# Minibinder Mutations Against a Paenibacillus Amidase

The target is N-acetylmuramoyl-L-alanine amidase from Paenibacillus, possibly a single domain of it.

Target sequence: MSAGSFQLQTEGVINGKPHGGHTKTLESNTEASRPLKGKTIVLDPGHGGKDVGSIGGNGTYEKDVTLPTALKVRDKLLEQGATVVMTRDADTTVSLDARTEISQEENADLFISIHFDAFQTSDVYGMTTYYYKPQNQEIAQKIHEQFLEADLLTKDRGVRFGDYHVIRENTKPAVLLELGYISNKDEEIRMQSQSFQDEISTAIASGVVNCLR

Starting binder, a minibinder: MSEELLVFKKESDIGPWFEVEKGDKVFQFVIKDDELKAMEYNNGEFISDPSELSEEDLEEIYEKVEALLAQ

Predicted complex (target, then binder):
């Protein structure tokens, strides 16, 4: 087996403004098989800091699964040549306005908010993809279809209109992903696993490529 | 009632909206002017028209929404 001289391209990190709390990662000097070259994706791991999000029956905080999931999505998008900007890359509190402002400041080609859903009882499960503006319905559909193609839907809850601040107030193309129910015991376990995070991030990245290349 | 209504409260900065599932159909509502009103639905085919719900369905939805708001 040839070890080969594998070098990860260094990322140009453009530090966010002191007030924003976001980071920018640039893919430098890479050409081959980069269908997202020239595209800017903003990734929005839901909640963070003082906002724990929903809490699973075994005590899992939504904020603690949205972040590692989003970081894997970032890595997959960087492999495809994208510029990726995160609304947070640590356990910090970020306002709803700041999340959309980053998308607009960076002139995002696509904004993706990453969440996990909850219900009062533990028996509801499955994945939903939300859009607000009608022109983003097709983007939401193409991303959601990759979950089906990868056999990741525990239940297909569909692509729906959703009145979430970060997709309503965003002037750039925007979707919000509910990647399972943290209130469901099996999904709470699944969303924490490396295998799920690897698989769902690959599916999300494939959907972005299908939408933007 | 042969088809159970599931009512989901969805959080938003301008107030919650609600998703209702009845079998395979999905409906969406907001509270506006202290009334439960259907959300406007642009060109999506995934959300059903609330006129498909009976008066009894709407009463049950209203009761479940009130219970969720009281939490």
């Amino acid at each position: 087996m040839s070890a080969g001289s594998f070098q990860l391209q260094t990322e140009g990190v453009i530090n966010g403004k002191p007030h924003g709390g976001h980071t920018k990662t640039l893919e430098s000097n890479t050409e081959a098989s980069r269908p997202l070259k020239g595209k800017t994706i903003v990734l929005d791991p839901g909640h963070g800091g003082k906002d724990v999000g929903s809490i699973g029956g075994n005590g899992t905080y939504e904020k603690d699964v949205t972040l590692p999931t989003a970081l894997k999505v970032r890595d997959k998008l960087l492999e495809q040549g994208a510029t990726v900007v995160m609304t947070r890359d640590a356990d910090t509190t970020v306002s709803l306005d700041a999340r959309t402002e980053i998308s607009q400041e960076e002139n995002a080609d696509l904004f993706i908010s990453i969440h996990f859903d909850a219900f009062q009882t533990s028996d509801v499960y499955g994945m939903t993809t939300y859009y607000y503006k009608p022109q983003n319905q097709e983007i939401a559909q193409k991303i959601h279809e990759q979950f089906l193609e990868a056999d990741l839907l525990t239940k297909d809850r569909g692509v729906r209109f959703g009145d979430y601040h970060v997709i309503r107030e965003n002037t750039k193309p925007a979707v919000l992903l509910e990647l399972g129910y943290i209130s469901n015991k099996d999904e709470e376990i699944r969303m924490q696993s490396q295998s799920f995070q690897d698989e769902i991030s690959t599916a999300i990245a494939s959907g972005v490529v299908n939408c933007l290349r | 009632m042969s088809e159970e209504l599931l009512v989901f409260k969805k959080e938003s900065d301008i107030g919650p909206w609600f998703e209702v599932e009845k079998g395979d159909k999905v409906f969406q509502f907001v509270i506006k002017d202290d009334e439960l009103k259907a959300m406007e639905y642009n060109n999506g085919e995934f959300i059903s028209d609330p006129s498909e719900l009976s008066e009894e369905d709407l009463e049950e939805i209203y009761e479940k929404v009130e219970a969720l708001l009281a939490q």

Every structure and every outcome below is computed; none of it comes from a laboratory measurement.

## D13->L

Q: The starting design is the first running best. Is its D13->L variant predicted to be an improvement for binding the target?

A: No, it's a large step backward in the prediction. D13 sits in a binder loop, where its acidic side chain hydrogen-bonds to the target's H165, packs against that same residue and forms a salt bridge with the target's R168. The L13 mutant has no confidently modelled placement, so its new contacts can't be read. A likely reason is that leucine has no charge to offer R168 and no polar group to offer H165. The starting design remains the running best.

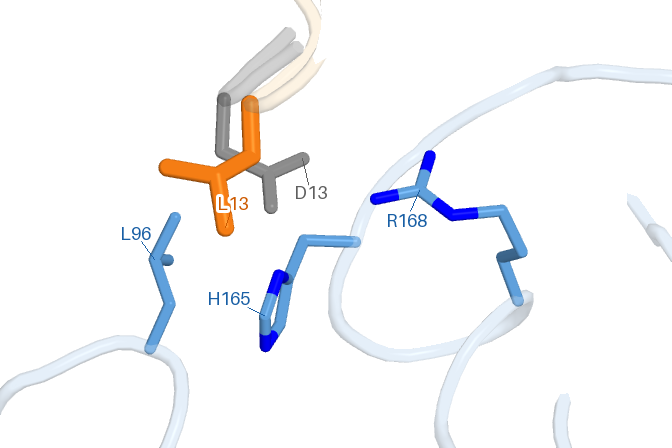
Close-up of D13->L with the target's L96, H165 and R168; the old side chain is gray, the new one orange and the target's residues blue. Here and below, any dashes link polar atoms that lie close in one sampled model; the text follows the consensus of the predictions, so the two can differ.

## K10->D

Q: What is predicted to happen to affinity for the target when K10->D is introduced into the binder?

A: Predicted affinity falls, and by a lot. K10 lies on the binder's first strand and makes a salt bridge with the target's D117. Aspartate reverses the charge at this position, and the model no longer arrives at a trustworthy pose. The probable cause is simple electrostatics: an acid facing an acid should repel where lysine attracted. The mutation is dropped, and the starting design is still the one to beat.

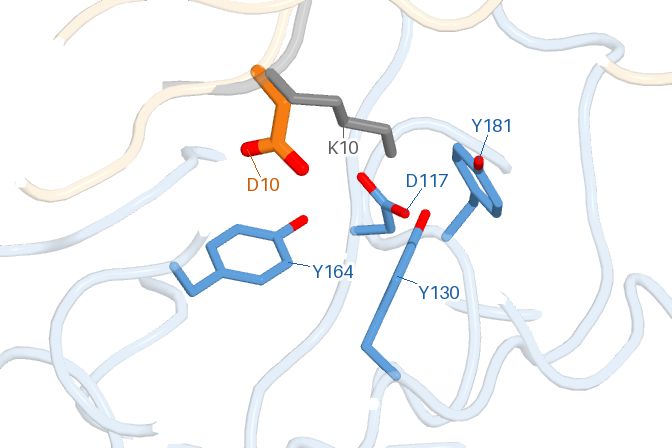
Close-up of K10->D, with the variant laid onto the earlier design's pose, and the target's D117, Y130, Y164 and Y181.

## V30->T/Y41->F

Q: Say whether V30->T/Y41->F is predicted to hurt or help the binder's binding to the target.

A: Helps, by a plain margin in the prediction. V30, on the third strand, has no steady contact with the target, and neither does T30. Y41, in a loop, makes only marginal contact with the target's Y131, whereas F41 packs against the target's F161. Losing the tyrosine's hydroxyl may suit this aromatic neighbor, which would favor phenylalanine. Still, the two mutations arrive together, so neither can be credited alone. The double mutant becomes the running best, carrying T30 and F41 forward.

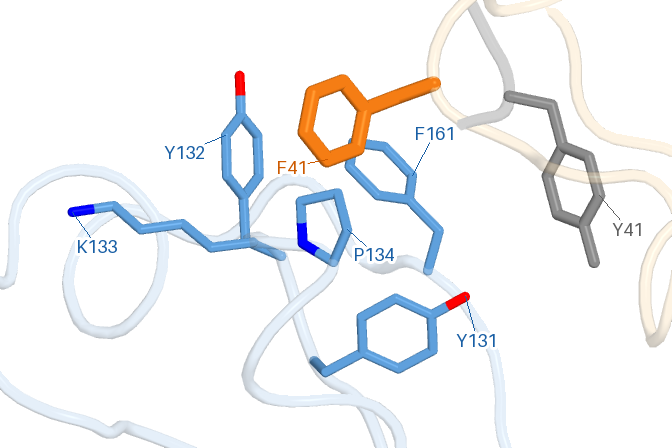
Close-up of Y41->F with the target's Y131, Y132, K133, P134 and F161.

## E19->M/F46->Y

Q: Is E19->M/F46->Y likely to be harmful to binding?

A: Yes, likely harmful: the prediction is plainly worse. E19, on the second strand, hydrogen-bonds to the target's Y130, packs on Y130 and R160, and forms a salt bridge with R160. M19 keeps only slight contact with those two residues. Nearby, the binder's E21 also loses its salt bridge with R160. At the loop position 46, phenylalanine packs on the target's V159, while tyrosine has no steady contact. Methionine's lack of charge probably matters beside an arginine, but the pair doesn't separate the two effects. Neither mutation is kept.

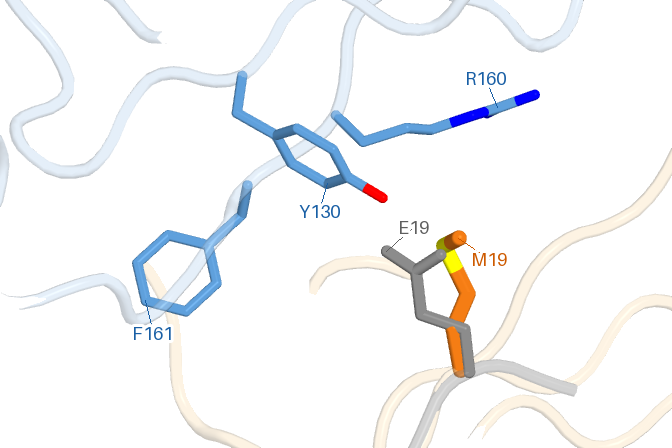
Close-up of E19->M with the target's Y130, R160 and F161.

## S12->D/W17->Y

Q: Should S12->D/W17->Y go into the affinity-maturation round?

A: No; it seems to undermine binding severely, according to the prediction. S12 is a loop residue whose side chain hydrogen-bonds to the backbone of the target's D163. W17, on the second strand, packs broadly against the target's Y130, G162, D163 and Y164. With both residues changed, the complex has no reliable modelled arrangement. Tyrosine is smaller than tryptophan and may cover less of that surface, while D12 brings a negative charge close to an acidic target residue. Which change does more damage is unresolved. The running best keeps S12 and W17.

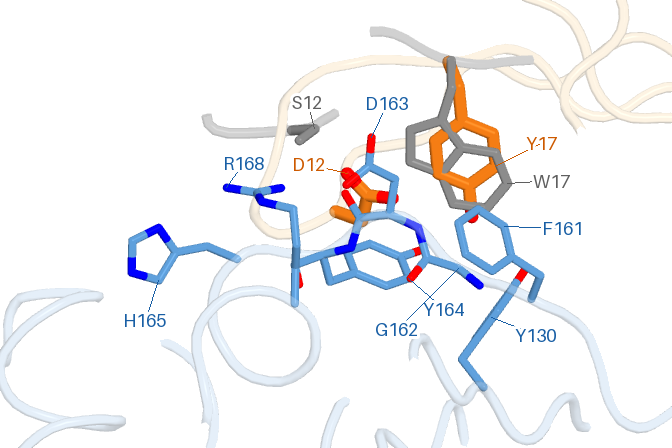
Close-up of S12->D/W17->Y, with the variant laid onto the earlier design's pose, and the target's Y130, F161, G162, D163, Y164, H165 and R168.

## F46->L

Q: Relative to the running best, is the F46->L variant predicted to be a tighter or a looser binder of the target?

A: Tighter, by a plain margin in the prediction. This is a loop position, and the original F46 packs on the target's V159. L46 gives that up and makes no steady target contact of its own. Meanwhile the binder's next residue, I47, now packs on the target's F161. That gain may contribute, but one contact swapped for another doesn't clearly explain the result. L46 is carried forward, joining T30 and F41 in the new running best.

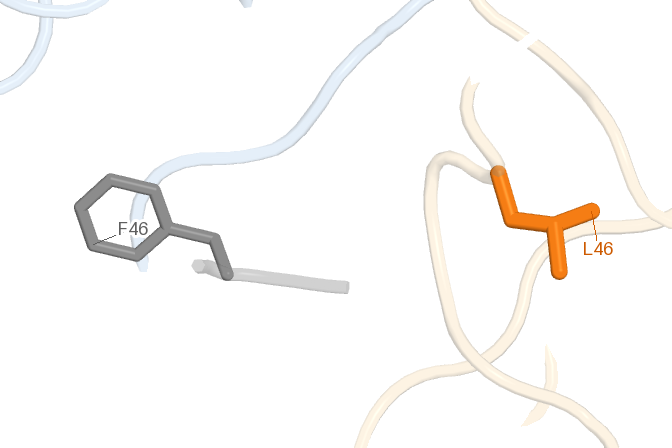
Close-up of F46->L, with the old binder laid onto the new pose; no target residue is close enough to be drawn.

## F8->Y

Q: Is the F8->Y variant predicted to be an improvement over the running best for binding the target?

A: No, it's a plain step backward in the prediction. F8, on the first strand, packs on the target's F119, V124 and Y181. Y8 keeps F119 and V124 but loses Y181. Other contacts shift too: I14 reaches D163, E21 bridges to K155 and N42 hydrogen-bonds to Q137, while S12 loses a hydrogen bond to R168 and F41 lets go of both P134 and F161. The added hydroxyl is probably unwelcome in a mostly nonpolar spot. F8 stays for now.

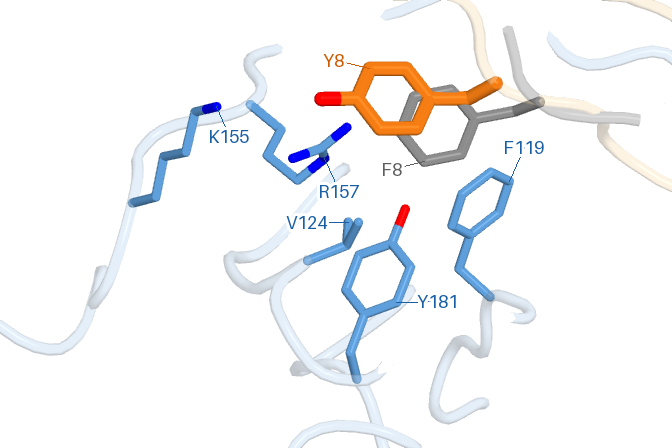
Close-up of F8->Y with the target's F119, V124, K155, R157 and Y181.

## E11->M/Q28->R

Q: What is predicted to happen to affinity for the target when E11->M/Q28->R is introduced into the binder?

A: Predicted affinity falls sharply. E11, on the first strand, only grazes the target's Y164. Q28, on the third strand, has a more definite role: its side chain hydrogen-bonds to the backbone of the target's F161. The double mutant yields no pose that can be relied on, so the fate of either contact is unknown. Arginine is larger than glutamine and charged, and may not fit in its place. That remains a guess, since E11 changes at the same time. The running best is unaltered.

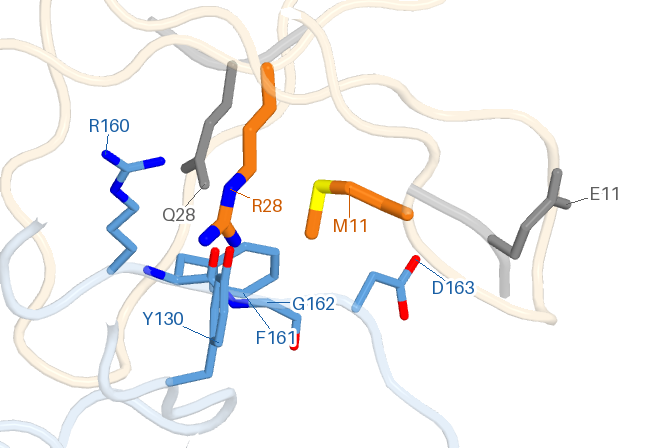
Close-up of E11->M/Q28->R, with the variant laid onto the earlier design's pose, and the target's Y130, R160, F161, G162 and D163.

## D13->P

Q: Say whether D13->P is predicted to hurt or help the binder's binding to the target.

A: Hurts, and the predicted loss is large. In the running best, loop residue D13 still has its hydrogen bond to the target's H165, its packing there and its salt bridge with R168. Proline leaves the model without a dependable interface to inspect. As with leucine at this position, the side chain is uncharged and can't replace the salt bridge, which is the likeliest explanation. D13 is retained.

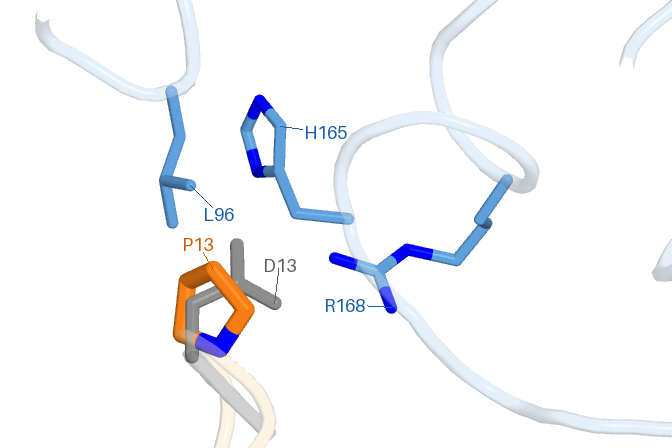
Close-up of D13->P with the target's L96, H165 and R168.

## F8->L

Q: Is F8->L likely to be harmful to binding?

A: No, likely beneficial: the prediction is plainly better. On the first strand, L8 packs on the target's F119 and V124, as F8 does, but gives up Y181. The binder's K10 now hydrogen-bonds to Y181 instead. E21 also packs on R160, and L68, in the binder's helix, packs on F119; S12 loses its hydrogen bond to R168. A smaller nonpolar side chain may suit this spot while leaving Y181 free for K10. L8 enters the running best alongside T30, F41 and L46.

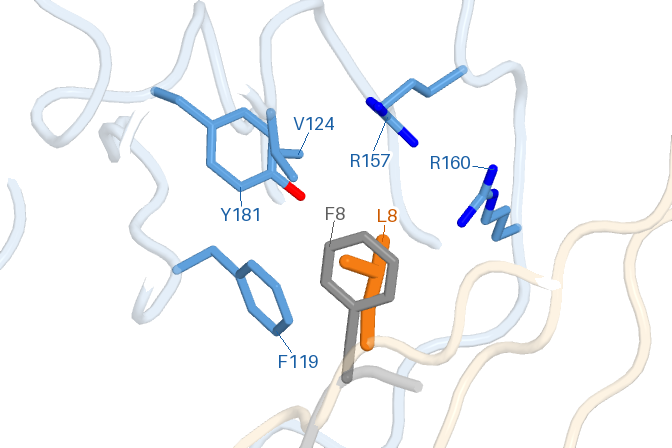
Close-up of F8->L with the target's F119, V124, R157, R160 and Y181.

## L6->I/Q28->A

Q: Should L6->I/Q28->A go into the affinity-maturation round?

A: No; it seems to undermine binding, with a large predicted loss. L6, on the first strand, has only a slight contact with the target's R157, and I6 has no steady one. On the third strand, Q28's side-chain hydrogen bond to the backbone of F161 disappears, leaving A28 with a faint touch on that residue. E19 gains packing on R160, evidently not enough to compensate. Alanine's side chain can't hydrogen-bond, which probably counts against it, though L6->I may share the blame. Both original residues stay.

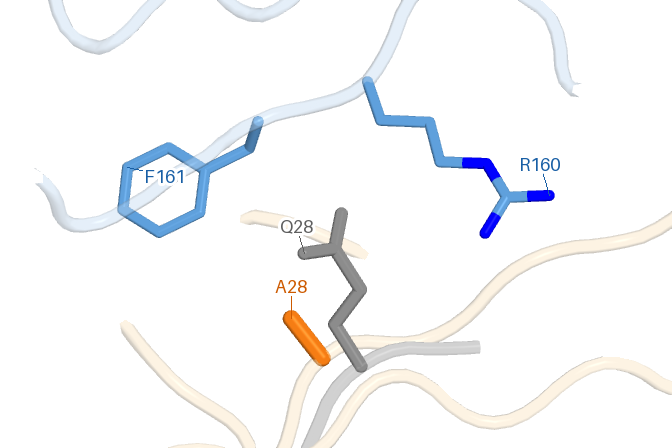
Close-up of Q28->A with the target's R160 and F161.

## L68->Q

Q: Relative to the running best, is the L68->Q variant predicted to be a tighter or a looser binder of the target?

A: Neither; predicted affinity roughly matches the reference. L68 sits in the binder's helix and packs on the target's F119. Q68 packs on the same residue, and no other contact changes. The likely reading is that contact with F119 here doesn't depend on a purely nonpolar side chain. With no gain to justify a swap, the running best keeps L68.

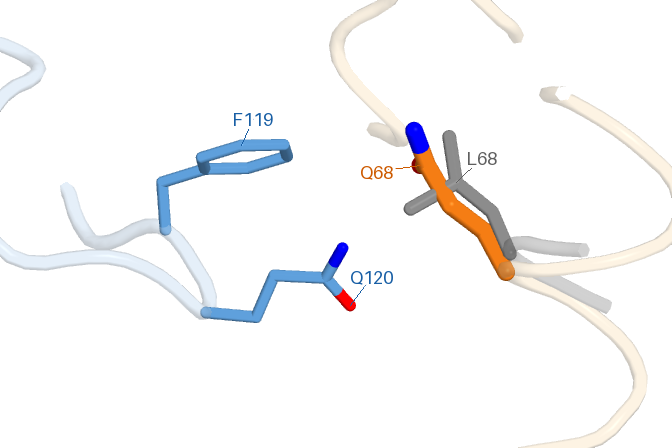
Close-up of L68->Q with the target's F119 and Q120.

## E21->W/I47->Y

Q: Is the E21->W/I47->Y variant predicted to be an improvement over the running best for binding the target?

A: No, it's a large step backward in the prediction. E21, on the second strand, forms salt bridges with the target's R157 and R160 and packs on R160. I47, in a loop, packs on F161. The mutant's modelled pose is too uncertain to show what replaces these contacts. Tryptophan brings bulk but no negative charge to a place where the target presents two arginines, a plausible reason for the loss. The contribution of I47->Y can't be separated. E21 and I47 remain.

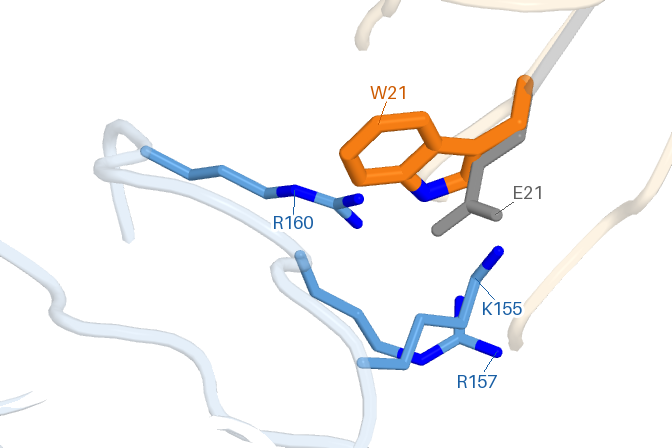
Close-up of E21->W, with the variant laid onto the earlier design's pose, and the target's K155, R157 and R160.

## W17->N

Q: What is predicted to happen to affinity for the target when W17->N is introduced into the binder?

A: Predicted affinity falls heavily. W17, on the second strand, packs on the target's G162, D163 and Y164 in the running best; N17 merely skims D163. The binder's N42 picks up new contacts, including a side-chain hydrogen bond to the backbone of Y132 and packing on Y132 and F161. Against that, L8 loses V124, and F41 loses P134 and F161. Asparagine is small and polar, so it probably can't replace tryptophan's broad aromatic surface. W17 stays in place.

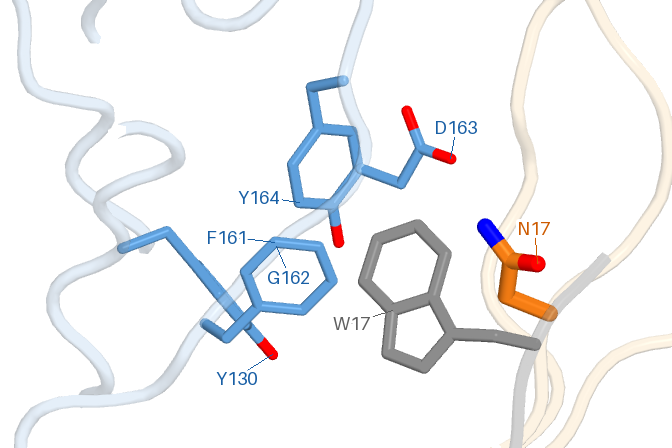
Close-up of W17->N with the target's Y130, F161, G162, D163 and Y164.

## L8->H/D13->E

Q: Say whether L8->H/D13->E is predicted to hurt or help the binder's binding to the target.

A: Hurts, with a large predicted loss. On the first strand, H8 still packs on the target's F119 but trades V124 for packing and a hydrogen bond at Y181, where K10 loses its own hydrogen bond. In the loop, E13 keeps the hydrogen bond to H165 and the salt bridge with R168, but not the packing on L96 and H165. S12's bond to the D163 backbone and I14's packing on R168 also go, while W17 gains a hydrogen bond to that backbone and E19 packs on R160. Histidine's polarity may be a poor match beside V124, but the two mutations can't be untangled. L8 and D13 are kept.

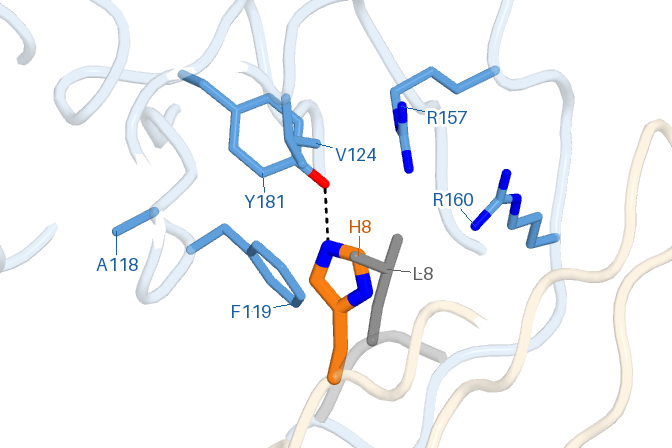
Close-up of L8->H with the target's A118, F119, V124, R157, R160 and Y181.

## K10->R/W17->F

Q: Is K10->R/W17->F likely to be harmful to binding?

A: Yes, likely harmful, with a plain predicted loss. On the first strand, R10 preserves the salt bridge with the target's D117 and the hydrogen bond to Y181, and adds one to Y164. On the second, F17 packs on the same G162, D163 and Y164 as W17 does. E19 also gains packing on R160. The visible losses lie elsewhere: L8 leaves V124 and L68 leaves F119. Phenylalanine's smaller ring system may fill the site less well, but the direct contacts don't settle the matter. The running best keeps K10 and W17.

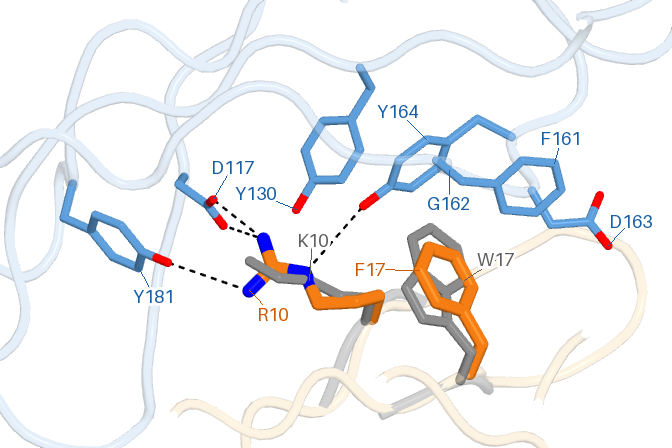
Close-up of K10->R/W17->F with the target's D117, Y130, F161, G162, D163, Y164 and Y181.

## M39->L/N42->S

Q: Should M39->L/N42->S go into the affinity-maturation round?

A: No; it seems to undermine binding by a plain margin in the prediction. Both positions are in loops. L39 packs on the target's F161 just as M39 does, while N42's slight contact with Y132 vanishes with serine. L46 gains packing on Q137 and V159, but E21 loses its packing on R160, F41 its packing on P134 and I47 its packing on F161. Serine's shorter side chain may reach less, yet the pair leaves the cause open. The running best stands unchanged.

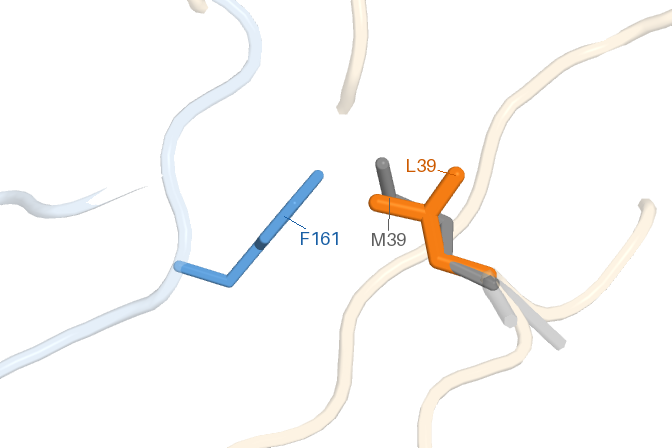
Close-up of M39->L with the target's F161.

## The Overall Best

The overall best is the running best that emerged with F8->L. It carries F8->L, V30->T, Y41->F and F46->L, and is predicted to bind far more tightly than the starting design.

Final binder: MSEELLVLKKESDIGPWFEVEKGDKVFQFTIKDDELKAMEFNNGELISDPSELSEEDLEEIYEKVEALLAQ

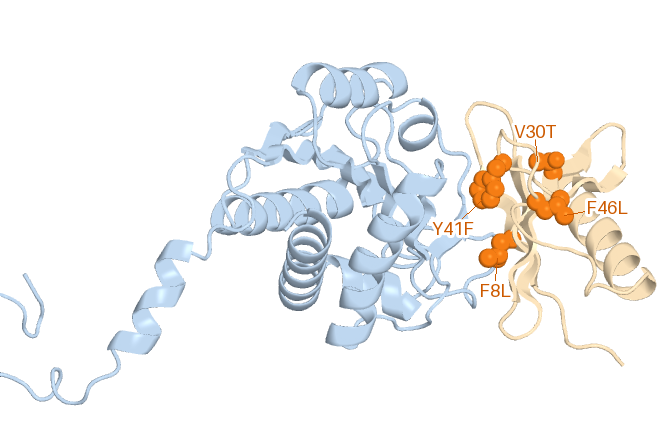
The whole final complex, with the target pale blue, the binder pale orange and the side chains that differ from the start shown as orange spheres.

## What This Target Wants from a Binder

The predictions favor matching charge with charge. Binder position 10 should stay basic to face the target's D117: reversing the charge is predicted to be very costly, and arginine preserves the contact but comes out worse when paired with W17->F. Position 13 wants aspartate for H165 and R168. Leucine and proline both fail there, and even glutamate, which keeps the charge, does badly in company with L8->H. Positions 19 and 21 favor glutamate near the target's arginines, though both were tested only in pairs.

The predictions also favor well-chosen nonpolar surface. Position 17 wants tryptophan: asparagine alone is very damaging, while tyrosine and phenylalanine appear only in losing pairs. Position 8 favors leucine over phenylalanine, and phenylalanine over tyrosine; histidine fares badly, but alongside D13->E. Leucine is also preferred to phenylalanine at 46, for reasons the contacts leave unclear. Phenylalanine at 41 looks favorable for packing near F161, with the caveat that it arrived with V30->T.

Position 28 appears to need glutamine's hydrogen bond to the F161 backbone, since both pairs that replace it lose heavily. Position 68 is more forgiving, accepting leucine or glutamine. What to avoid, then, is reversing or removing charge opposite the target's charged residues, shrinking the tryptophan, and adding polarity at position 8.